The starting design was a nanobody (VHH) that sat against the helices and an adjoining loop of the sulfurtransferase TusA from Burkholderiales. All structures and binding outcomes here were computed, not measured. Residues are numbered sequentially along each chain, not by an antibody scheme.

Target: MEFQKEVDASGLNCPLPILRAKKALAEMQSGEVLHIIATDPGSARDFSAFAKQTGNELIESREEGKTFHFLMRRR

Starting binder: EVQLVESGGGLVQPGGSLTLSCAASGFPIRLSVLAWYRQAPGKKRELVAFIDTDGDTFYMDSVKGRFTISRDNAKNSVYLQMNSLRAEDTAVYYCAATRERTGLQSWGQGTLVTVSS

In silico complex, binder last:
């Protein structure tokens, strides 16, 4: 799936991956997709909650080894 | 010396309220994201809520509407107001500060909250 912006939050601990994604989404237009890369073990739960609270759509949540990949559509 | 010290834990009945406090020393909190985590017996430590340097708050679904995180930069402290407590909220609660610029993270030693009839 295509995305318009990417945030690499690898090596960052909670809550920094969320904060980096929040900043990136604020710079995006409605409907654009952000790809997030994270390695914090709680990332899937954190980004699910973040999407619900902000109204952004969590399109994909995937774990490959210790790395998480999320696609989030700006509301 | 950088320290975070939690207080305010205790035993409370279901439906009750507690206020947790976390006092920071050795660094100013104004440039840090402040968070509360909890660890229930036999479970992994989980995020409860955080408040960023702009004062924006985020809550996990399990506590949203019942808990309120706040910060007081002048007192170098972060708080968690816990209302409508449930047995599932029983855990050791930890305060954490993360410097936004560097990612440096400091943790408290925890305060126990027990919610029981």
């Amino acid at each position: 799936m295509e995305f318009q912006k990417e945030v690499d939050a690898s090596g960052l601990n909670c809550p920094l991956p969320i904060l980096r994604a929040k900043k990136a989404l604020a710079e995006m237009q409605s409907g654009e997709v952000l790809h997030i890369i994270a390695t914090d073990p709680g990332s899937a739960r954190d980004f699910s909650a973040f999407a619900k609270q902000t109204g952004n759509e969590l399109i994909e949540s995937r774990e490959e080894g210790k790395t998480f990949h999320f696609l989030m559509r700006r509301r | 010396e950088v320290q975070l010290v939690e207080s305010g834990g205790g035993l409370v009945q279901p439906g009750g309220s507690l206020t947790l406090s976390c006092a920071a020393s050795g660094f100013p909190i104004r440039l840090s994201v402040l968070a509360w985590y909890r660890q229930a017996p036999g479970k992994k430590r989980e995020l409860v809520a955080f408040i960023d340097t702009d004062g924006d708050t985020f809550y996990m679904d399990s506590v949203k509407g019942r808990f309120t995180i706040s910060r007081d930069n002048a007192k170098n402290s972060v708080y968690l107001q816990m209302n409508s407590l449930r047995a599932e909220d029983t855990a050791v609660y930890y305060c954490a500060a993360t410097r936004e610029r560097t990612g440096l993270q400091s943790w408290g030693q925890g305060t126990l909250v027990t919610v029981s009839s």

Binder V33, F50 and T98 covered a hydrophobic patch formed by target P15, L16, I18 and L19. Beside it, binder Y37, L47 and Q105 held target C14, while binder F58, Y59 and K64 met target F50 and Q53. Salt bridges joined binder D52 and D56 to target K22, binder E46 to target R45, and binder D61 to target K52. Each variant carried substitutions in the binder and was compared with its parent, the best design up to that point.

The first variant was F50→L/Q105→W. Binder F50 had rested on target P15, I18 and L19, and Q105 had hydrogen-bonded to target N13 and the C14 backbone. For predicted binding, the pair was severely detrimental. No reliable pose emerged, so neither the lost ring nor the bulky tryptophan could be singled out.

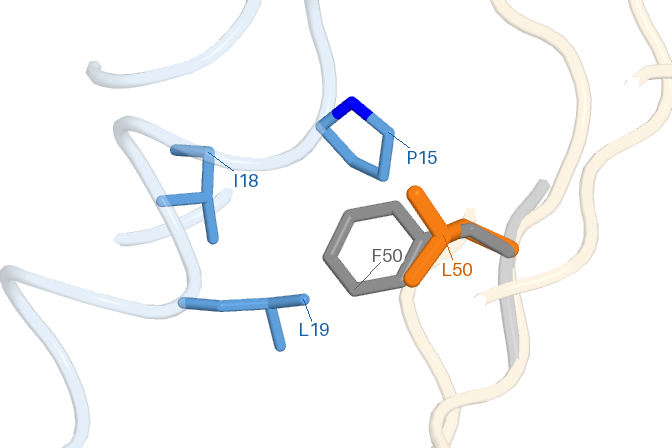
F50→L is laid onto the parent's pose, with the old side chain gray, the new one orange, and target P15, I18 and L19 blue. These views use one predicted model apiece and draw its polar contacts as dashes; the discussion ignores those that don't recur across predictions.

P28→S changed a CDR1 residue with no lasting target contact. The modeled complex suggested essentially unchanged binding, and the parent stayed. Serine also made no steady contact. The salt bridges to target R45 and K52 disappeared, hinting that they contributed little.

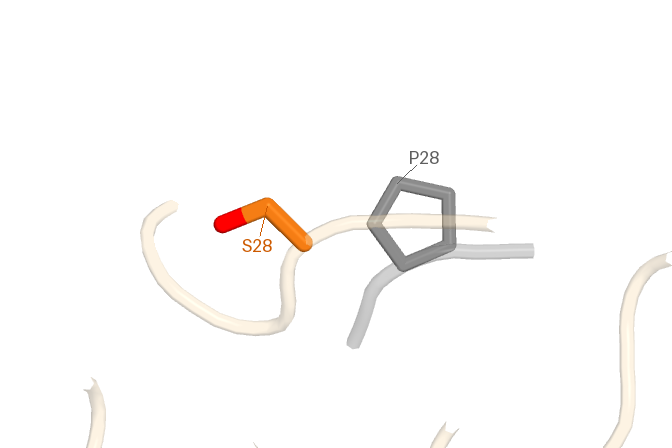
P28→S is shown with no target residue close enough to draw.

Y59→F removed the hydroxyl from a CDR2 residue whose backbone hydrogen-bonded to target Q53. The predicted result was parity with the parent, which was retained. The backbone bond survived, and the hydroxyl appeared dispensable.

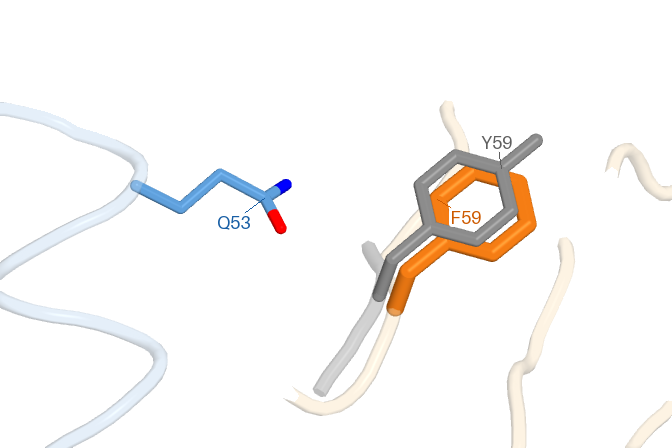
Y59→F is shown beside target Q53.

G103→L/L104→E altered CDR3, where G103 grazed target L16 and L104 had no steady partner. This variant was predicted to bind no differently and was set aside. The new leucine only brushed target L16 and R20, and the glutamate found no partner, so probably little surface was buried. Binder Q105 lost its bond to target C14.

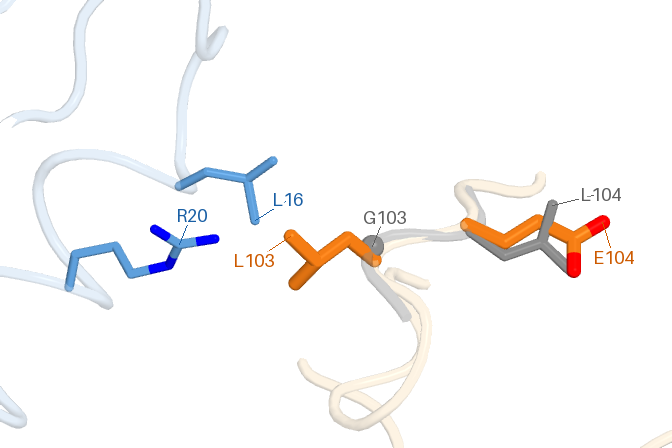
G103→L/L104→E is shown near target L16 and R20, with the old binder laid onto the new pose.

D54→E/F58→L changed two CDR2 residues: D54 had no stable contact, and F58 leaned on target F50. The prediction was a probable improvement, and this variant became the parent. Binder E54, one carbon longer, formed a salt bridge with target K22, while L58 settled among target I18, A49, F50 and Q53. Longer reach, a closer fit or both could explain the gain.

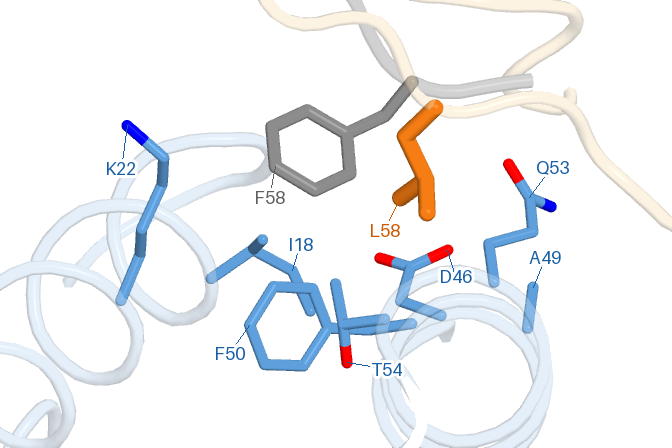
F58→L is shown among target I18, K22, A49, F50 and Q53.

T98→Y replaced a small CDR3 residue lying against target P15 and L16. The substitution was detrimental to predicted binding and was dropped. Tyrosine kept only the L16 contact, and binder Q105 lost its bond to the target C14 backbone, suggesting that the ring fitted poorly beside this loop.

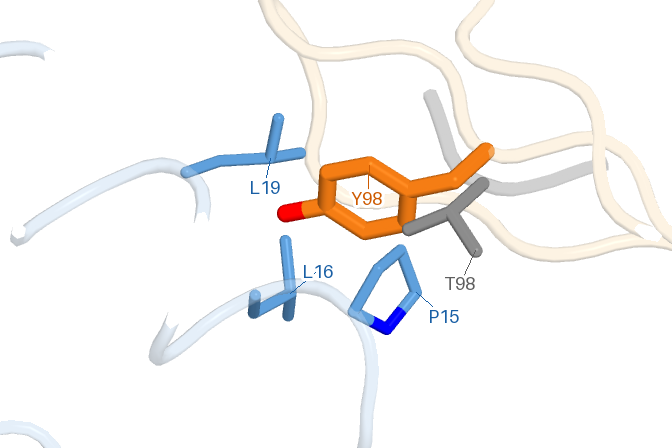
T98→Y is shown with target P15, L16 and L19.

V33→F enlarged a CDR1 residue that touched target P15 and L19. The modeled complex suggested much looser binding than the parent's. Phenylalanine held only L19, and the bridge from binder E54 to target K22 was lost. The ring was probably too large for the space valine had filled.

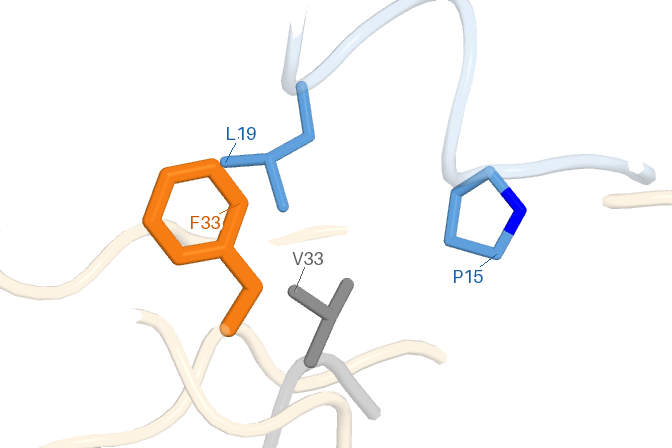
V33→F is shown against target P15 and L19.

F50→I exchanged the binder ring that, in this parent, covered target P15 and I18. The result was a predicted loss relative to the parent. Isoleucine reached only P15, so hydrophobicity alone seemed insufficient without the ring's breadth.

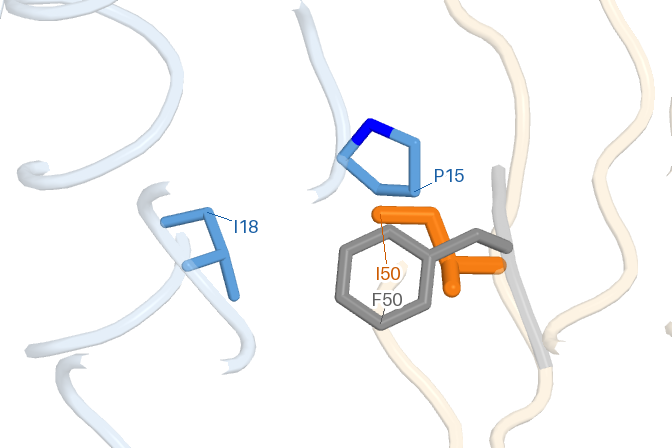
Binder F50→I is shown with target P15 and I18.

R99→D reversed the charge of a CDR3 residue that had no persistent target contact. The variant was predicted to bind better and became the parent. Aspartate made no steady contact either, so direct interactions did not explain the gain. One possibility was a better long-range charge match with target R20, K22 and K23.

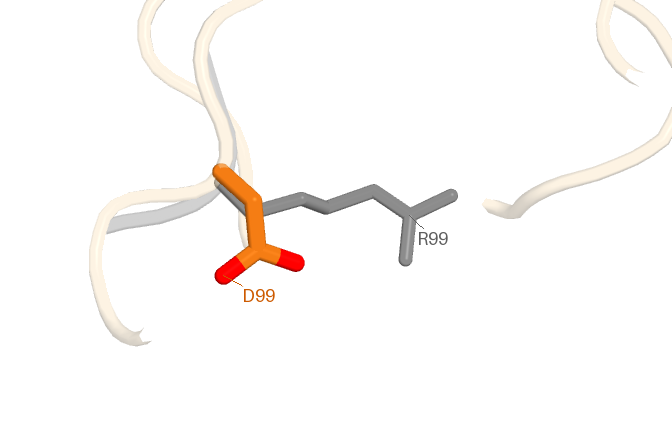
R99→D is shown with no target residue within drawing distance.

D52→S/E100→D changed a salt-bridge partner of target K22 and a CDR3 residue that skimmed target L19. A large impairment was predicted. Binder S52 touched target L19, D100 made a backbone hydrogen bond to target R20, and Q105 engaged target N13. However, K22 lost its bridges from both binder positions 52 and 54, and L58 left target A49. The lost charge pairs were a plausible cause, though neither substitution was tested alone.

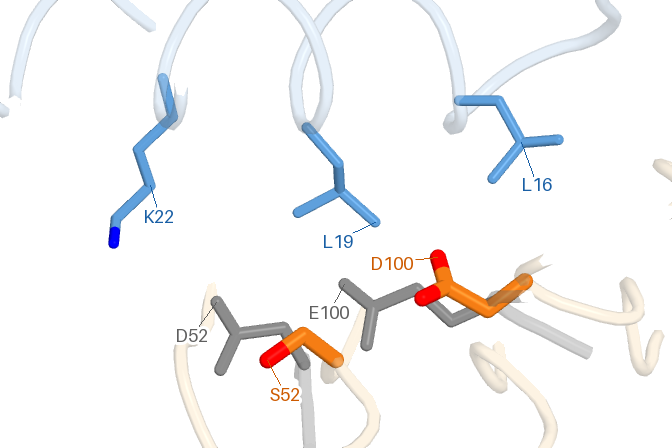
D52→S/E100→D is shown with target L16, L19 and K22.

L58→H replaced the leucine nestled against target A49, F50 and Q53. For computed binding, this was strongly detrimental. Histidine kept A49 and F50 but lost Q53, while binder D61 gained contact with target A49. A polar ring was probably costly to bury in this largely nonpolar niche.

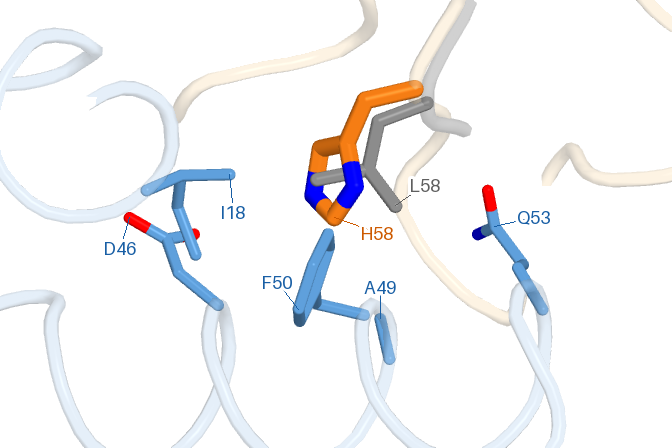
L58→H is shown among target I18, D46, A49, F50 and Q53.

D52→E lengthened an acid paired with target K22. The model suggested no real change in binding, and D52 stayed. Glutamate kept the bridge and lay against target L19 and K22, and binder M60 reached target A49. These gains may have been offset as binder E54 lost its bridge, D56 its packing against K22, and L58 its contact with A49.

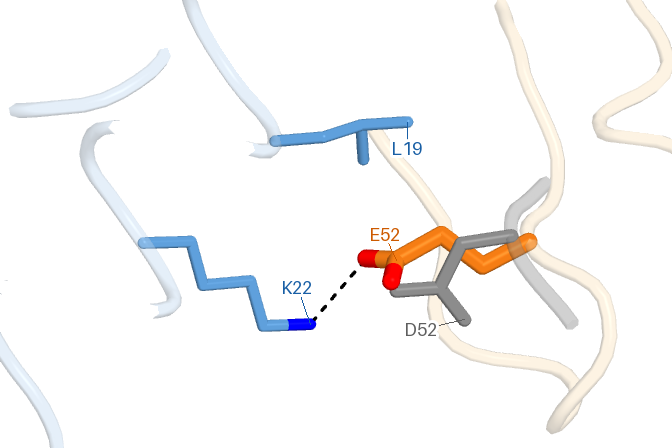
D52→E is shown beside target L19 and K22.

Y59→K put a flexible, charged side chain on the residue whose backbone bonded to target Q53. Predicted binding fell below the parent's. The bond persisted and binder E100 gained a bridge to target K23, but binder K64 no longer touched Q53. Since phenylalanine had been tolerated, the aromatic ring may have helped support this part of the binder.

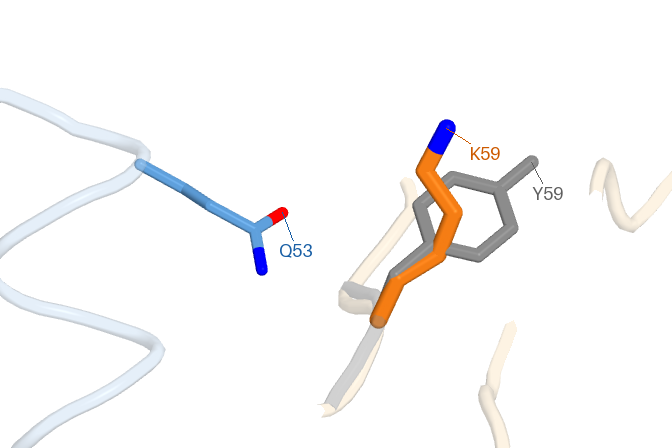
Y59→K is shown next to target Q53.

E54→K/L58→F changed an acid bridging to target K22 and the leucine contacting target A49, F50 and Q53. The interface was predicted to bind far worse. Binder F58 kept those three contacts and M60 met target R45, but K54 had no steady partner. Repulsion from K22 was a likely contributor, although the ring's share could not be separated.

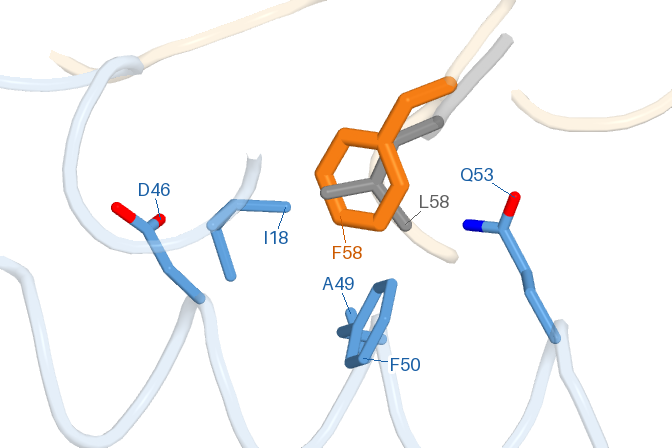
L58→F is shown among target I18, D46, A49, F50 and Q53.

Q105→S shortened a CDR3 residue hydrogen-bonded to the target C14 backbone. The prediction was a probable wash, and glutamine stayed. Serine made no lasting contact, suggesting that the bond was worth little, perhaps because water could replace it.

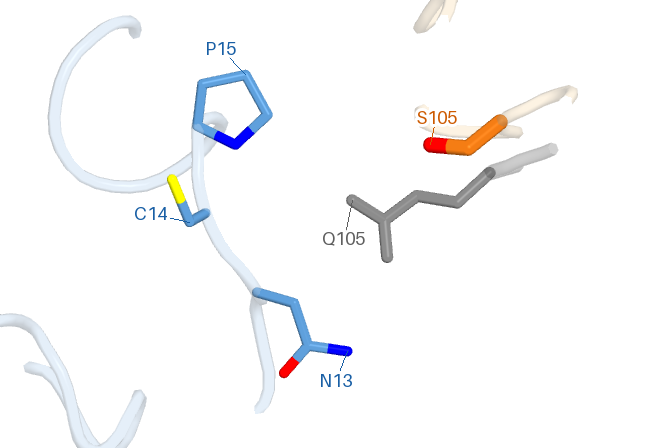
Q105→S is shown with target N13, C14 and P15.

Y59→T/E100→M replaced the tyrosine bonded through its backbone to target Q53 and the glutamate at the edge of target L19. Together they were detrimental to predicted binding. Threonine kept the bond, binder M100 covered target L16 and L19, and M60 met target R45 and A49, but E54 lost its bridge to target K22. Removing the ring, the negative charge or both may have outweighed the added packing.

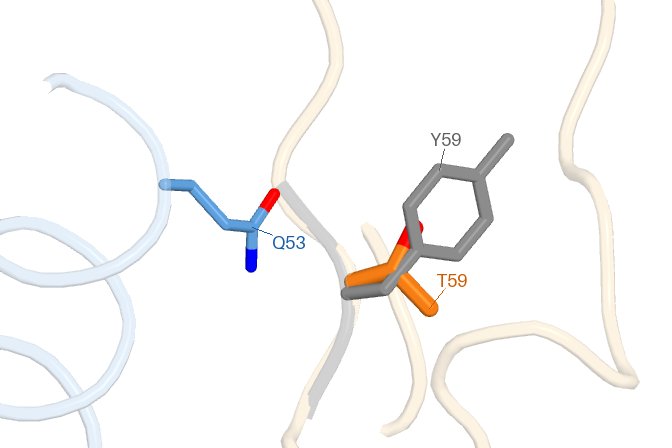
Y59→T is shown beside target Q53.

S32→L enlarged a CDR1 residue that lacked a steady target contact. The modeled complex suggested tighter binding, and the substitution was carried forward. Leucine did not engage the target either. Elsewhere, binder E100 gained a bridge to target K23 and V33 lost contact with target P15. An indirect effect on loop shape was possible, but the contacts did not settle the cause.

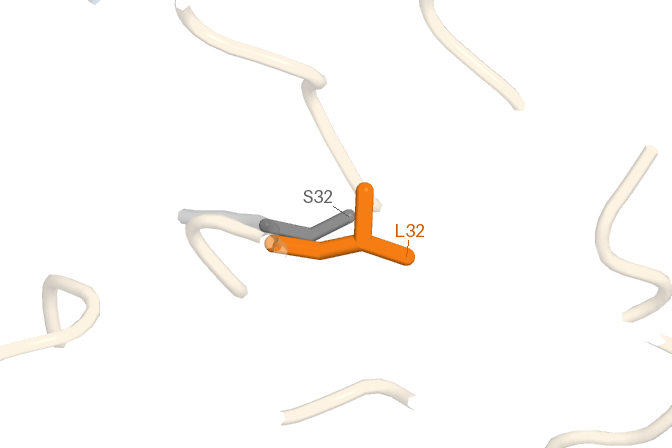
S32→L is shown with no target residue near enough to include.

T98→F put a ring in place of the threonine touching target P15 and L16. The predicted result was a large loss relative to the parent. Phenylalanine retained only P15, and the bond from binder Q105 to target C14 broke, as it had with tyrosine. Because that bond had seemed dispensable, crowding was the likelier explanation for both aromatic substitutions.

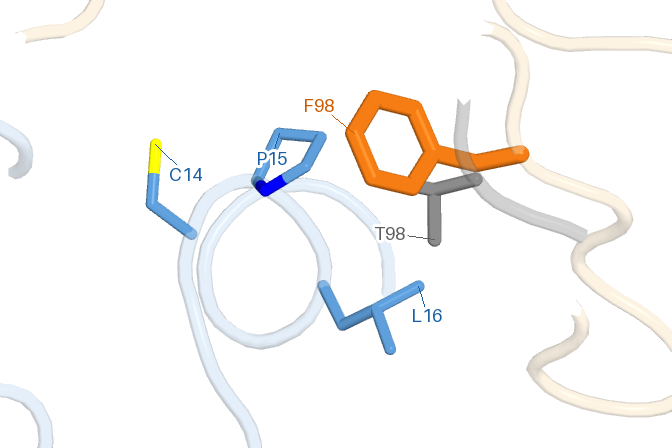
T98→F is shown with target C14, P15 and L16.

The best design overall carried S32→L/D54→E/F58→L/R99→D. It ranked far above the start in predicted binding, with a confidently modeled interface.

Final binder: EVQLVESGGGLVQPGGSLTLSCAASGFPIRLLVLAWYRQAPGKKRELVAFIDTEGDTLYMDSVKGRFTISRDNAKNSVYLQMNSLRAEDTAVYYCAATDERTGLQSWGQGTLVTVSS

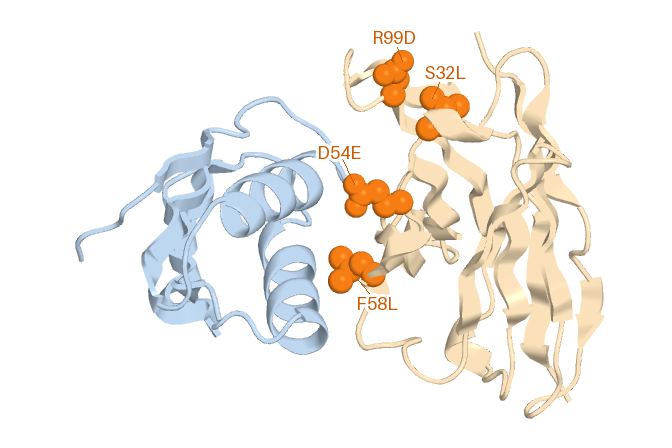
The final complex is shown with the target pale blue, the binder pale orange, and the side chains that differ from the start as orange spheres.

The predictions favored a closely fitted hydrophobic center bordered by acids. Over target P15, L16, I18 and L19, they preferred a broad phenylalanine at binder position 50 and compact residues at 33 and 98. Against target A49, F50 and Q53, they favored leucine at binder 58 with an aromatic neighbor at 59. Binder Y37 and L47 held target C14 but were never varied.

Around target K22, the favored design placed acids at binder 52, 54 and 56, with E100 facing target K23. Aspartate at binder 99 and leucine at 32 improved predicted binding without steady contacts of their own. The changes to avoid, by these predictions, were aromatic bulk at 33 or 98, loss of the ring at 50 or 59, histidine at 58 and, judging from paired substitutions, removal or reversal of the negative charges around target K22.